The target is a B30.2/SPRY domain-containing protein from Streblomastix strix.

Target sequence: MKPKLPLNSPIALINQDPSDIEIIDMDGYKKKIIKKLYKWNTISLSQVLEDGIWEMESEFANDKHAAIGIVRDSHNLVVGKAAIESPNDQHTAILYNQSWGSGYVHCKGNNTPGKTGFKGNQKVKQQFDQGKGTLIFFIDGIQQPVYITGIKEKVRFIVSWYYANQSCIIHSLKKLAEPTTSHVANEVAVQW

Starting binder, a 64-residue minibinder: MSQKVKSKLITASFLFKPASDYFKDNYKENGEPNSEVVLEFLKELLEFLKAYLKYLKAKKKEKK

This is the structural model for those sequences.
Amino acid sequence: MKPKLPLNSPIALINQDPSDIEIIDMDGYKKKIIKKLYKWNTISLSQVLEDGIWEMESEFANDKHAAIGIVRDSHNLVVGKAAIESPNDQHTAILYNQSWGSGYVHCKGNNTPGKTGFKGNQKVKQQFDQGKGTLIFFIDGIQQPVYITGIKEKVRFIVSWYYANQSCIIHSLKKLAEPTTSHVANEVAVQW
Amino acid sequence: MSQKVKSKLITASFLFKPASDYFKDNYKENGEPNSEVVLEFLKELLEFLKAYLKYLKAKKKEKK
């Protein structure tokens, strides 16, 4: 009997404003998301993260303001509001890119400095582990020291942005058999 | 100083940053001010200034 290897899960997105967000199928399983207008928008994947270990890998086309993270599953994102803006702010956690928030991490209204934020053409990954209650970020394979802990509820992955002509490729969504995270120097746990 | 006050100021600055950058790039259209861009900028600037005043008041109390 062969062990089952992690496979790409379907990438489905909740698009509440089709005038602002275009979704393009790529390579049979990837999604490209194009930001069309200059306005706040936060979108989520439809996959509910309720057990196991989930990982999303993404890549932004340029340095325009963007972030990745999670939203509480029970929260309906308010169209036209930022992830860090009321009422979304109390239900989200995000890692800002360099141009927007200099690699800070927002968690439910609190902001924590991190390392350098991600930039265009970098692979940005987030790994949610229900058993540990953690959300951990990677930039170009490098685990980031600031992470979210204490997540004891269902969440969904999000992308939050403002600027037209930004785009994001979601390369993969995977359920992992085991975590690929480790303890890193100067790690900082941010309580959900 | 209250961590909540510092965090609200940081949040206000991160809400202001994209509007400020958009204003810088787009405030004129055909040599005239673009009213929608200017209004968005002024809205976010006002919110940032409110947060900054709260921060300064908190900092003044801490020195005493």

All structures and outcomes described here were computed, and none has been tested by experiment.

## Trial 1: L15F/A19T

The edits L15F/A19T, both in the binder's first helix, were predicted to impair binding. Leu15 had rested against target loop residues Trp40, Ile84 and Glu85. Phenylalanine kept Trp40 and Glu85 but traded Ile84 for Ala82, while Thr19 settled against the target's Tyr162, which alanine had only grazed. A rigid ring may fit these loops less well than leucine, although either edit could have caused the loss. The starting design remained the running best.

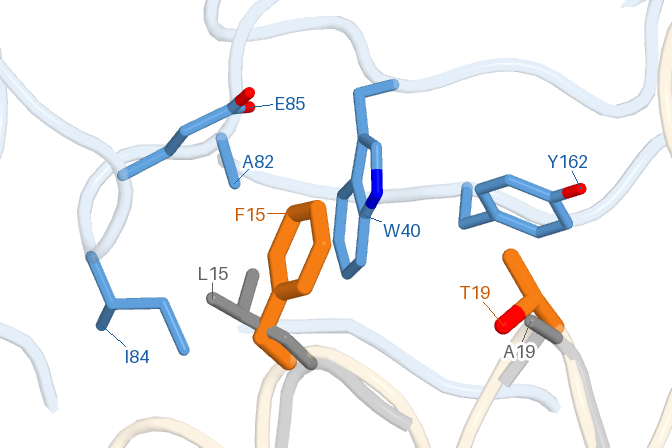
L15F/A19T near target Trp40, Ala82, Ile84, Glu85 and Tyr162, with old side chains in gray, new ones in orange and target residues in blue. Throughout, dashed lines are the polar contacts of just the one model drawn; the discussion ignores those that don't recur across predictions.

## Trial 2: P18A

P18A left predicted binding about the same. In the first helix, Pro18 had touched the target's Trp40, His65, Trp100 and Tyr162. The smaller alanine reached only Trp40 and Tyr162, and binder Tyr22 gained a backbone hydrogen bond to target Tyr163. Alanine suits a helix better than proline does, which may have offset the lost packing. The edit was not kept.

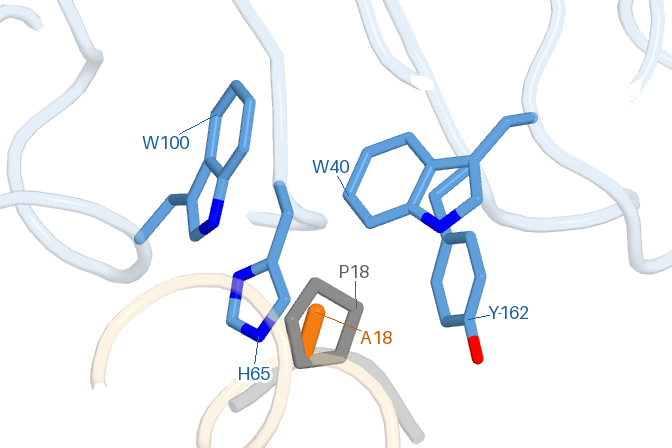
P18A among target Trp40, His65, Trp100 and Tyr162.

## Trial 3: L15I/N26L

With L15I/N26L, predicted binding was far weaker. The binder could no longer be placed on the target with confidence, so there were no new contacts to interpret. Isoleucine branches closer to the backbone than leucine and might have fitted poorly against target Trp40, Ile84 and Glu85. However, the edit to Asn26, a first-helix residue that had only brushed target Tyr163, could also have contributed.

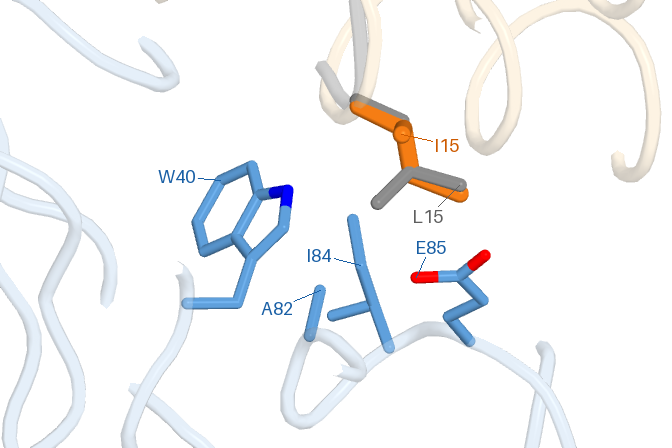
L15I beside target Trp40, Ala82, Ile84 and Glu85.

## Trial 4: F14Y/E40T

The predicted effect of F14Y/E40T was negative. Phe14, in the first helix, had nestled among the target's Tyr96, Trp100, Gly101 and Tyr104. Tyrosine preserved that packing and added a hydrogen bond to the backbone of Gly101. In the binder's second helix, Thr40 stayed as marginal to target Tyr162 as glutamate had been. These contacts did not explain the loss, though a hydroxyl can pay a price for leaving water to enter an aromatic pocket.

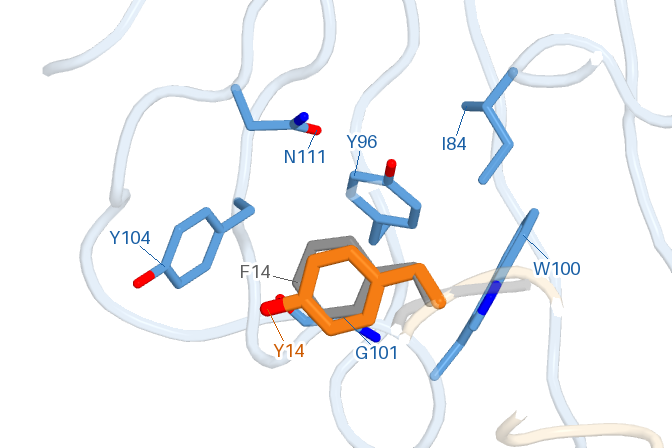
F14Y with target Tyr96, Trp100, Gly101 and Tyr104.

## Trial 5: L15E/D21N

L15E/D21N was predicted to weaken binding greatly. Glu15 lost leucine's contact with target Trp40 and put a negative charge beside target Glu85. Further along the first helix, Asp21 had hydrogen-bonded to target His65, whereas Asn21 bonded to target Tyr163, and binder Asp25 lost its own bond to that tyrosine. Both charge repulsion and the loss of the histidine contact were plausible causes.

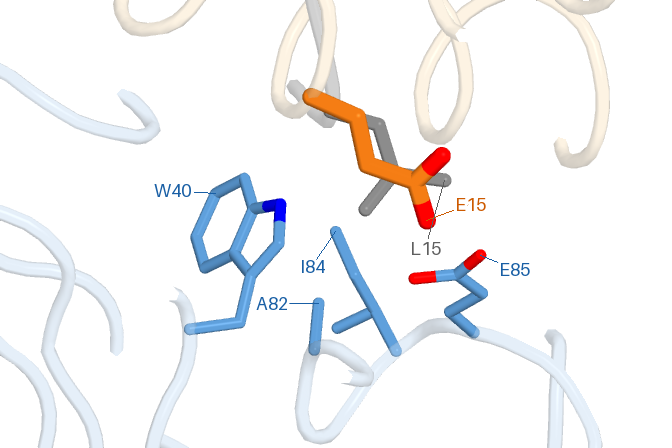
L15E beside target Trp40, Ile84 and Glu85.

## Trial 6: Y22R

Y22R was predicted to improve binding. Tyr22, in the first helix, had lain against target loop residues Tyr38 and Tyr163. Arginine packed against Tyr38 and Tyr162 instead, and its backbone formed a hydrogen bond with Tyr163. Its long, flexible side chain and flat, positively charged tip are well suited to aromatic rings, which probably helped in this cluster of tyrosines. The Y22R design became the running best.

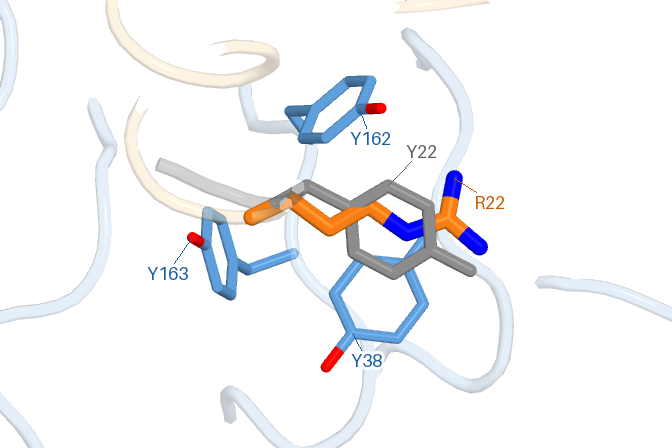
Y22R among target Tyr38, Tyr162 and Tyr163.

## Trial 7: D21P/R22N

Predicted binding was much weaker after D21P/R22N. Pro21 gave up aspartate's bonds to target His65 and Tyr163 and touched Tyr38 instead, while Asn22 made no lasting contact. The binder shifted on the target, pulling its Pro18 away from target Trp40 and His65 and bringing its Phe23 against target Asp63 and Lys64. Proline may have distorted the helix, and asparagine probably lacked the reach to replace arginine.

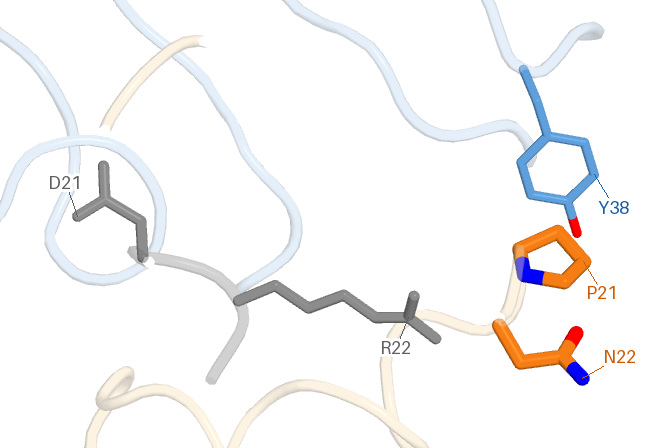
D21P/R22N near target Tyr38, with the old binder laid onto the new pose.

## Trial 8: D21N/E40D

D21N/E40D was predicted to be harmful. As in trial 5, Asn21 bonded to target Tyr163 rather than His65, and binder Asp25 lost its bond to Tyr163. Binder Asp40 remained at the fringe of target Tyr162. Although binder Lys43 gained a salt bridge to target Glu85, it also approached the like-charged target Lys81. The repeated loss of the His65 bond suggested that aspartate was the better partner for it, but D21N was never tested alone.

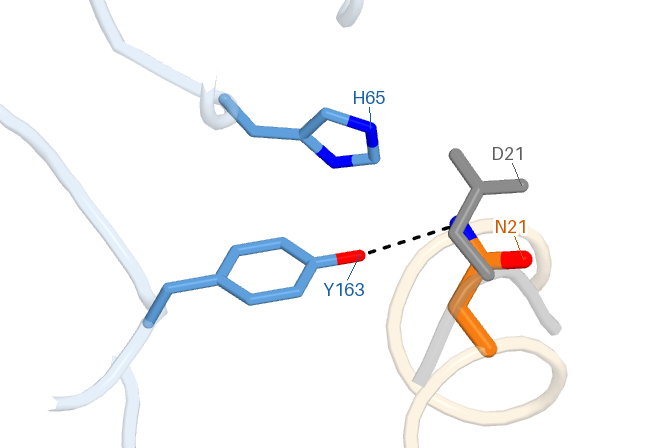
D21N with target His65 and Tyr163.

## Trial 9: F14L/L15K

The pair F14L/L15K was predicted to weaken binding. Leu14 still touched target Tyr96 and Trp100 but no longer reached Gly101 or Tyr104, and binder Ile10 also lost Tyr104. Lys15 formed a salt bridge with target Glu85 while giving up Trp40. The new charge pair apparently could not make up for the reduced hydrophobic packing.

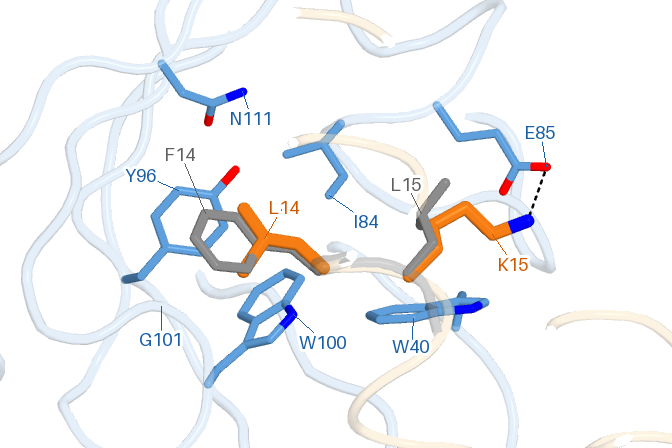
F14L/L15K with target Trp40, Ile84, Glu85, Tyr96, Trp100 and Gly101.

## Trial 10: T11W/D21R

T11W/D21R had a strongly negative predicted effect. Thr11, in the first helix, had packed against target Ile84 and hydrogen-bonded to Asn111 on a target strand, but tryptophan scarcely touched either. Arg21 lost the hydrogen bond to target His65 and brought positive charge close to target Lys64. Binder Ser7 also lost its bonds to the backbone of target Gly109 and Asn111. Excess bulk at position 11 and repulsion at position 21 may both have loosened the helix.

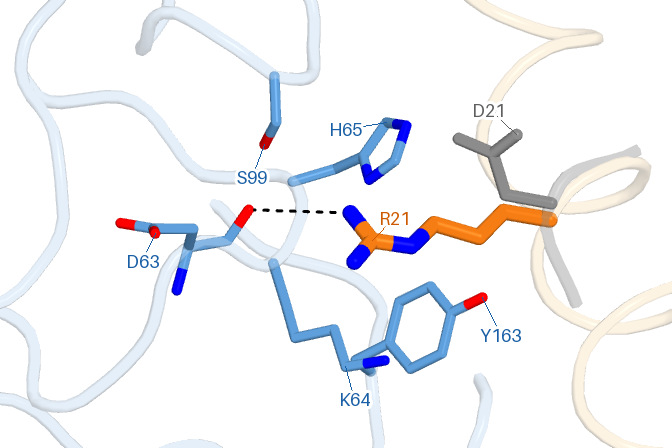
D21R near target Asp63, Lys64, His65 and Tyr163.

## Trial 11: P18A/E40D

Predicted binding was stronger with P18A/E40D. Ala18 again packed against only Trp40 and Tyr162 of the target, but now its backbone also hydrogen-bonded to Tyr162. Binder Arg22 gained a bond to the backbone of target Tyr38, while binder Asp40 still barely reached Tyr162.

P18A had made little difference in trial 2, before Arg22 was present, and E40D had been part of a losing pair in trial 8. The gain may therefore have depended on the combination. Both edits joined Y22R in the running best.

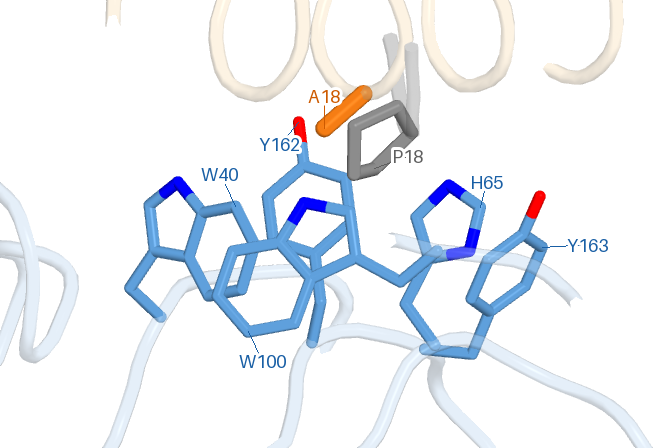
P18A with target Trp40, His65, Trp100, Tyr162 and Tyr163.

## Trial 12: L15P/A18R

L15P/A18R was predicted to impair binding severely. No reliable bound arrangement emerged, so any explanation rested on general chemistry. Proline at position 15 would remove a backbone hydrogen bond within the helix, and arginine might not fit where Ala18 had sat against target Trp40 and Tyr162.

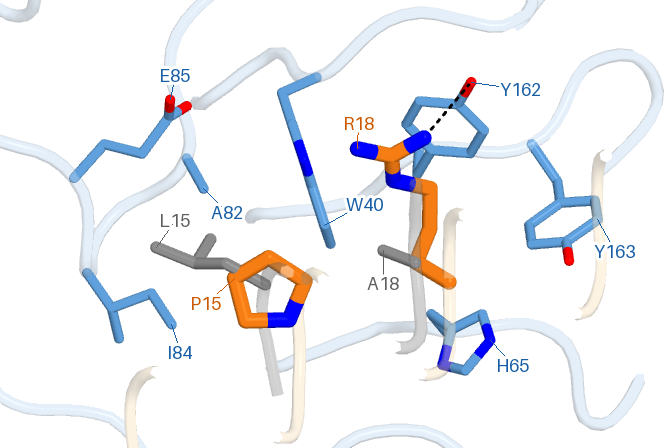
L15P/A18R near target Trp40, His65, Ile84, Glu85 and Tyr162.

## Trial 13: N26K/E44K

The predicted effect of N26K/E44K was positive. Asn26 had lacked a stable partner, whereas Lys26 lay against target Tyr38, and binder Arg22 gained a hydrogen bond to target Tyr162. In the second helix, Glu44 had sat near the like-charged target Glu85. Lys44 turned that repulsion into a salt bridge, taking over from binder Lys43.

Binder Leu15 lost contact with target Trp40, but the new interactions apparently outweighed this. The share due to each edit was unknown, and both were carried into the running best.

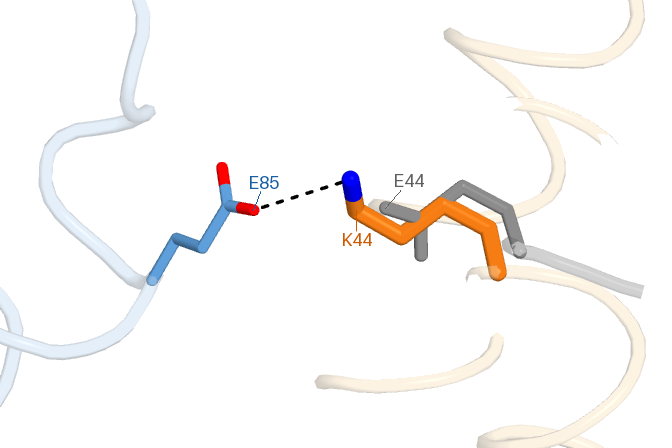
E44K beside target Glu85.

## Trial 14: L15K

On its own, L15K was predicted to be very harmful. Lysine lost leucine's contact with target Ile84 and touched Glu85 without forming a salt bridge. Hydrogen bonds also disappeared along the helix, between binder Phe14 and target Trp100, binder Asp21 and target His65, and binder Arg22 and target Tyr38. This single edit suggested that leucine's packing helped seat the whole helix.

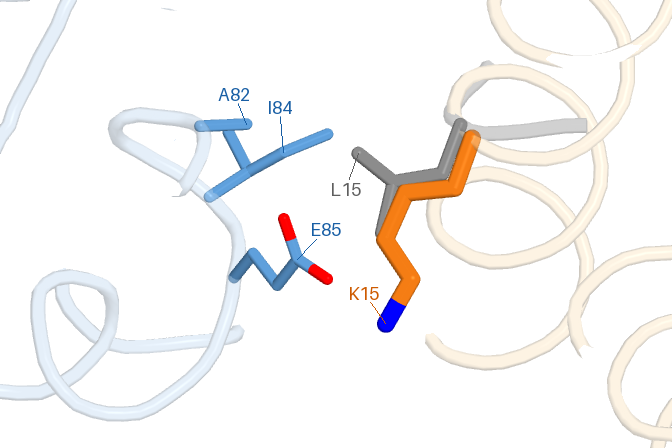
L15K near target Ala82, Ile84 and Glu85.

## Trial 15: K17R

K17R was predicted to be harmless, though no real gain. Lys17, in the first helix, had only skimmed target His65, Ser99 and Trp100. Arginine hydrogen-bonded to the backbone of Ser99 and Trp100, and binder Asp21 regained a bond to target Tyr163, but binder Arg22 lost its bond to target Tyr162. These changes may have roughly cancelled, and Lys17 was retained.

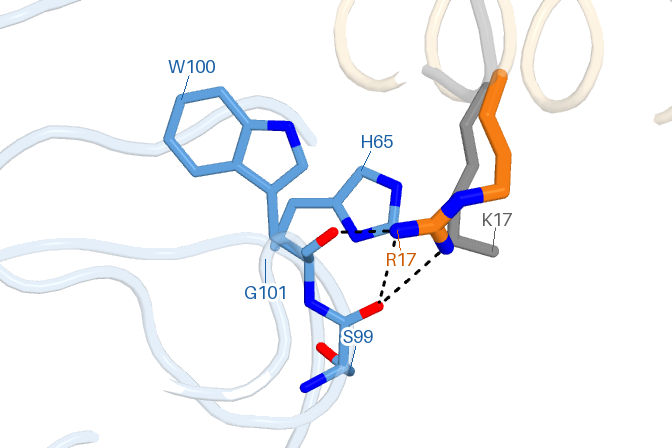
K17R with target His65, Ser99, Trp100 and Gly101.

## Trial 16: R22H/D25P

R22H/D25P made predicted binding far weaker. His22 packed among target Tyr38, Tyr162 and Tyr163 but made none of arginine's hydrogen bonds. Asp25 had bonded to and packed against Tyr38, whereas Pro25 found no consistent partner. Binder Ala18 and Lys26 also lost hold of target Tyr162 and Tyr38, respectively. A shorter side chain and a helix-disrupting proline probably combined to undo this network.

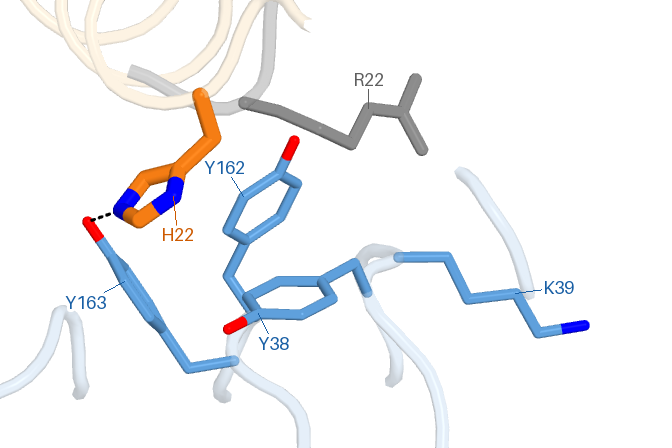
R22H among target Tyr38, Lys39, Tyr162 and Tyr163.

## Trial 17: K43E/Y52K

Predicted binding was essentially unchanged by K43E/Y52K, both in the second helix. Glu43 removed the positive charge near target Lys81 but formed no lasting contact, and position 52 had no steady contact with either side chain. The repulsion may have mattered little because flexible, exposed lysines can move apart. Neither edit was kept.

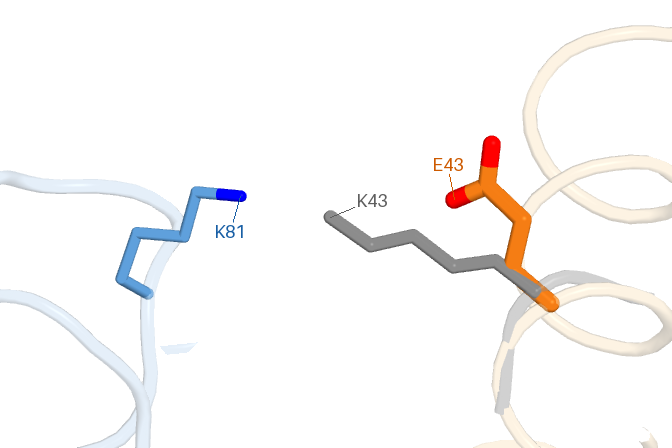
K43E near target Lys81.

## Trial 18: S7N/A18L

S7N/A18L was predicted to weaken binding substantially. Early in the first helix, Asn7 added a hydrogen bond to target Asn110 but lost the bond that Ser7's backbone had made to target Asn111. Leu18 reached target His65 as well as Trp40 and Tyr162, yet lost the backbone bond to Tyr162, and binder Asp25 lost its bond to target Tyr38. The larger side chains may have prevented the helix from lying close, although their effects could not be separated.

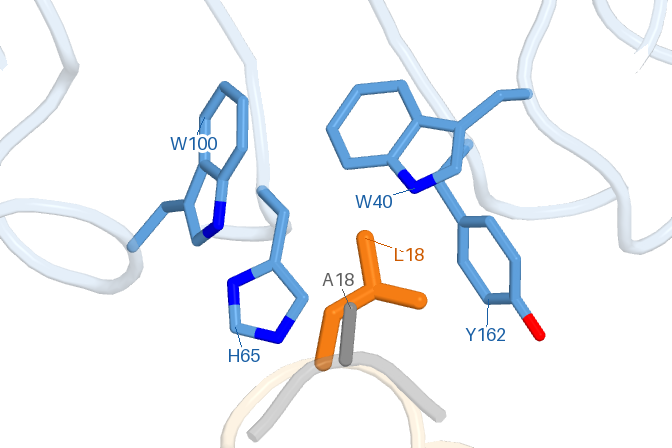
A18L among target Trp40, His65, Trp100 and Tyr162.

## The final design

The best design overall came from trial 13 and carried P18A/Y22R/N26K/E40D/E44K. Its predicted binding was far stronger than that of the starting design, and its interface was modelled with confidence.

Final sequence: MSQKVKSKLITASFLFKAASDRFKDKYKENGEPNSEVVLDFLKKLLEFLKAYLKYLKAKKKEKK

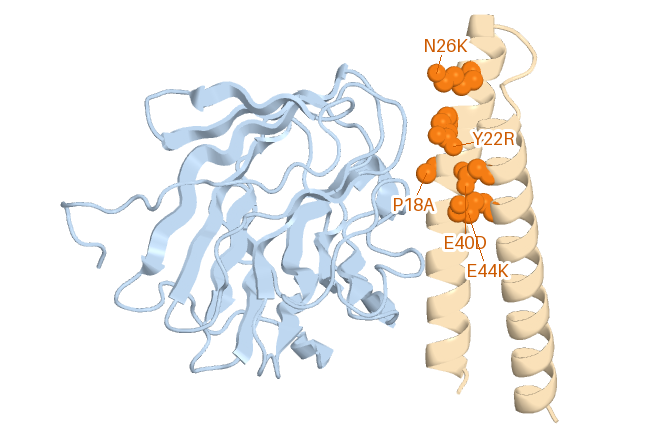
The final complex, with the target in pale blue, the binder in pale orange and the side chains that differ from the start as orange spheres.

## What this target wants

The predictions favor a binder whose first helix carries most of the interface. At one end, they favor keeping small, polar Ser7 and Thr11 against target Asn111, with Ile10 packed on target Tyr104. In the middle, they favor Phe14 among target Tyr96, Trp100, Gly101 and Tyr104, Leu15 against target Ile84 and Glu85, and a small residue such as Ala18 against target Trp40 and Tyr162.

Further along, they favor Asp21 facing target His65 and Arg22 between target Tyr38 and Tyr162, with binder Asp25 and Lys26 also engaging Tyr38. On the second helix, they favor a positive charge at position 44 to pair with target Glu85. Binder positions 17, 43 and 52 tolerated the changes tried.

The predictions disfavor replacing Leu15, especially with a charged residue, adding bulk at positions 7, 11 or 18, removing Asp21, and introducing proline at positions 15, 21 or 25. Most of these cautions came from paired edits, so they are less certain than the results for Y22R and L15K, each of which was tested alone.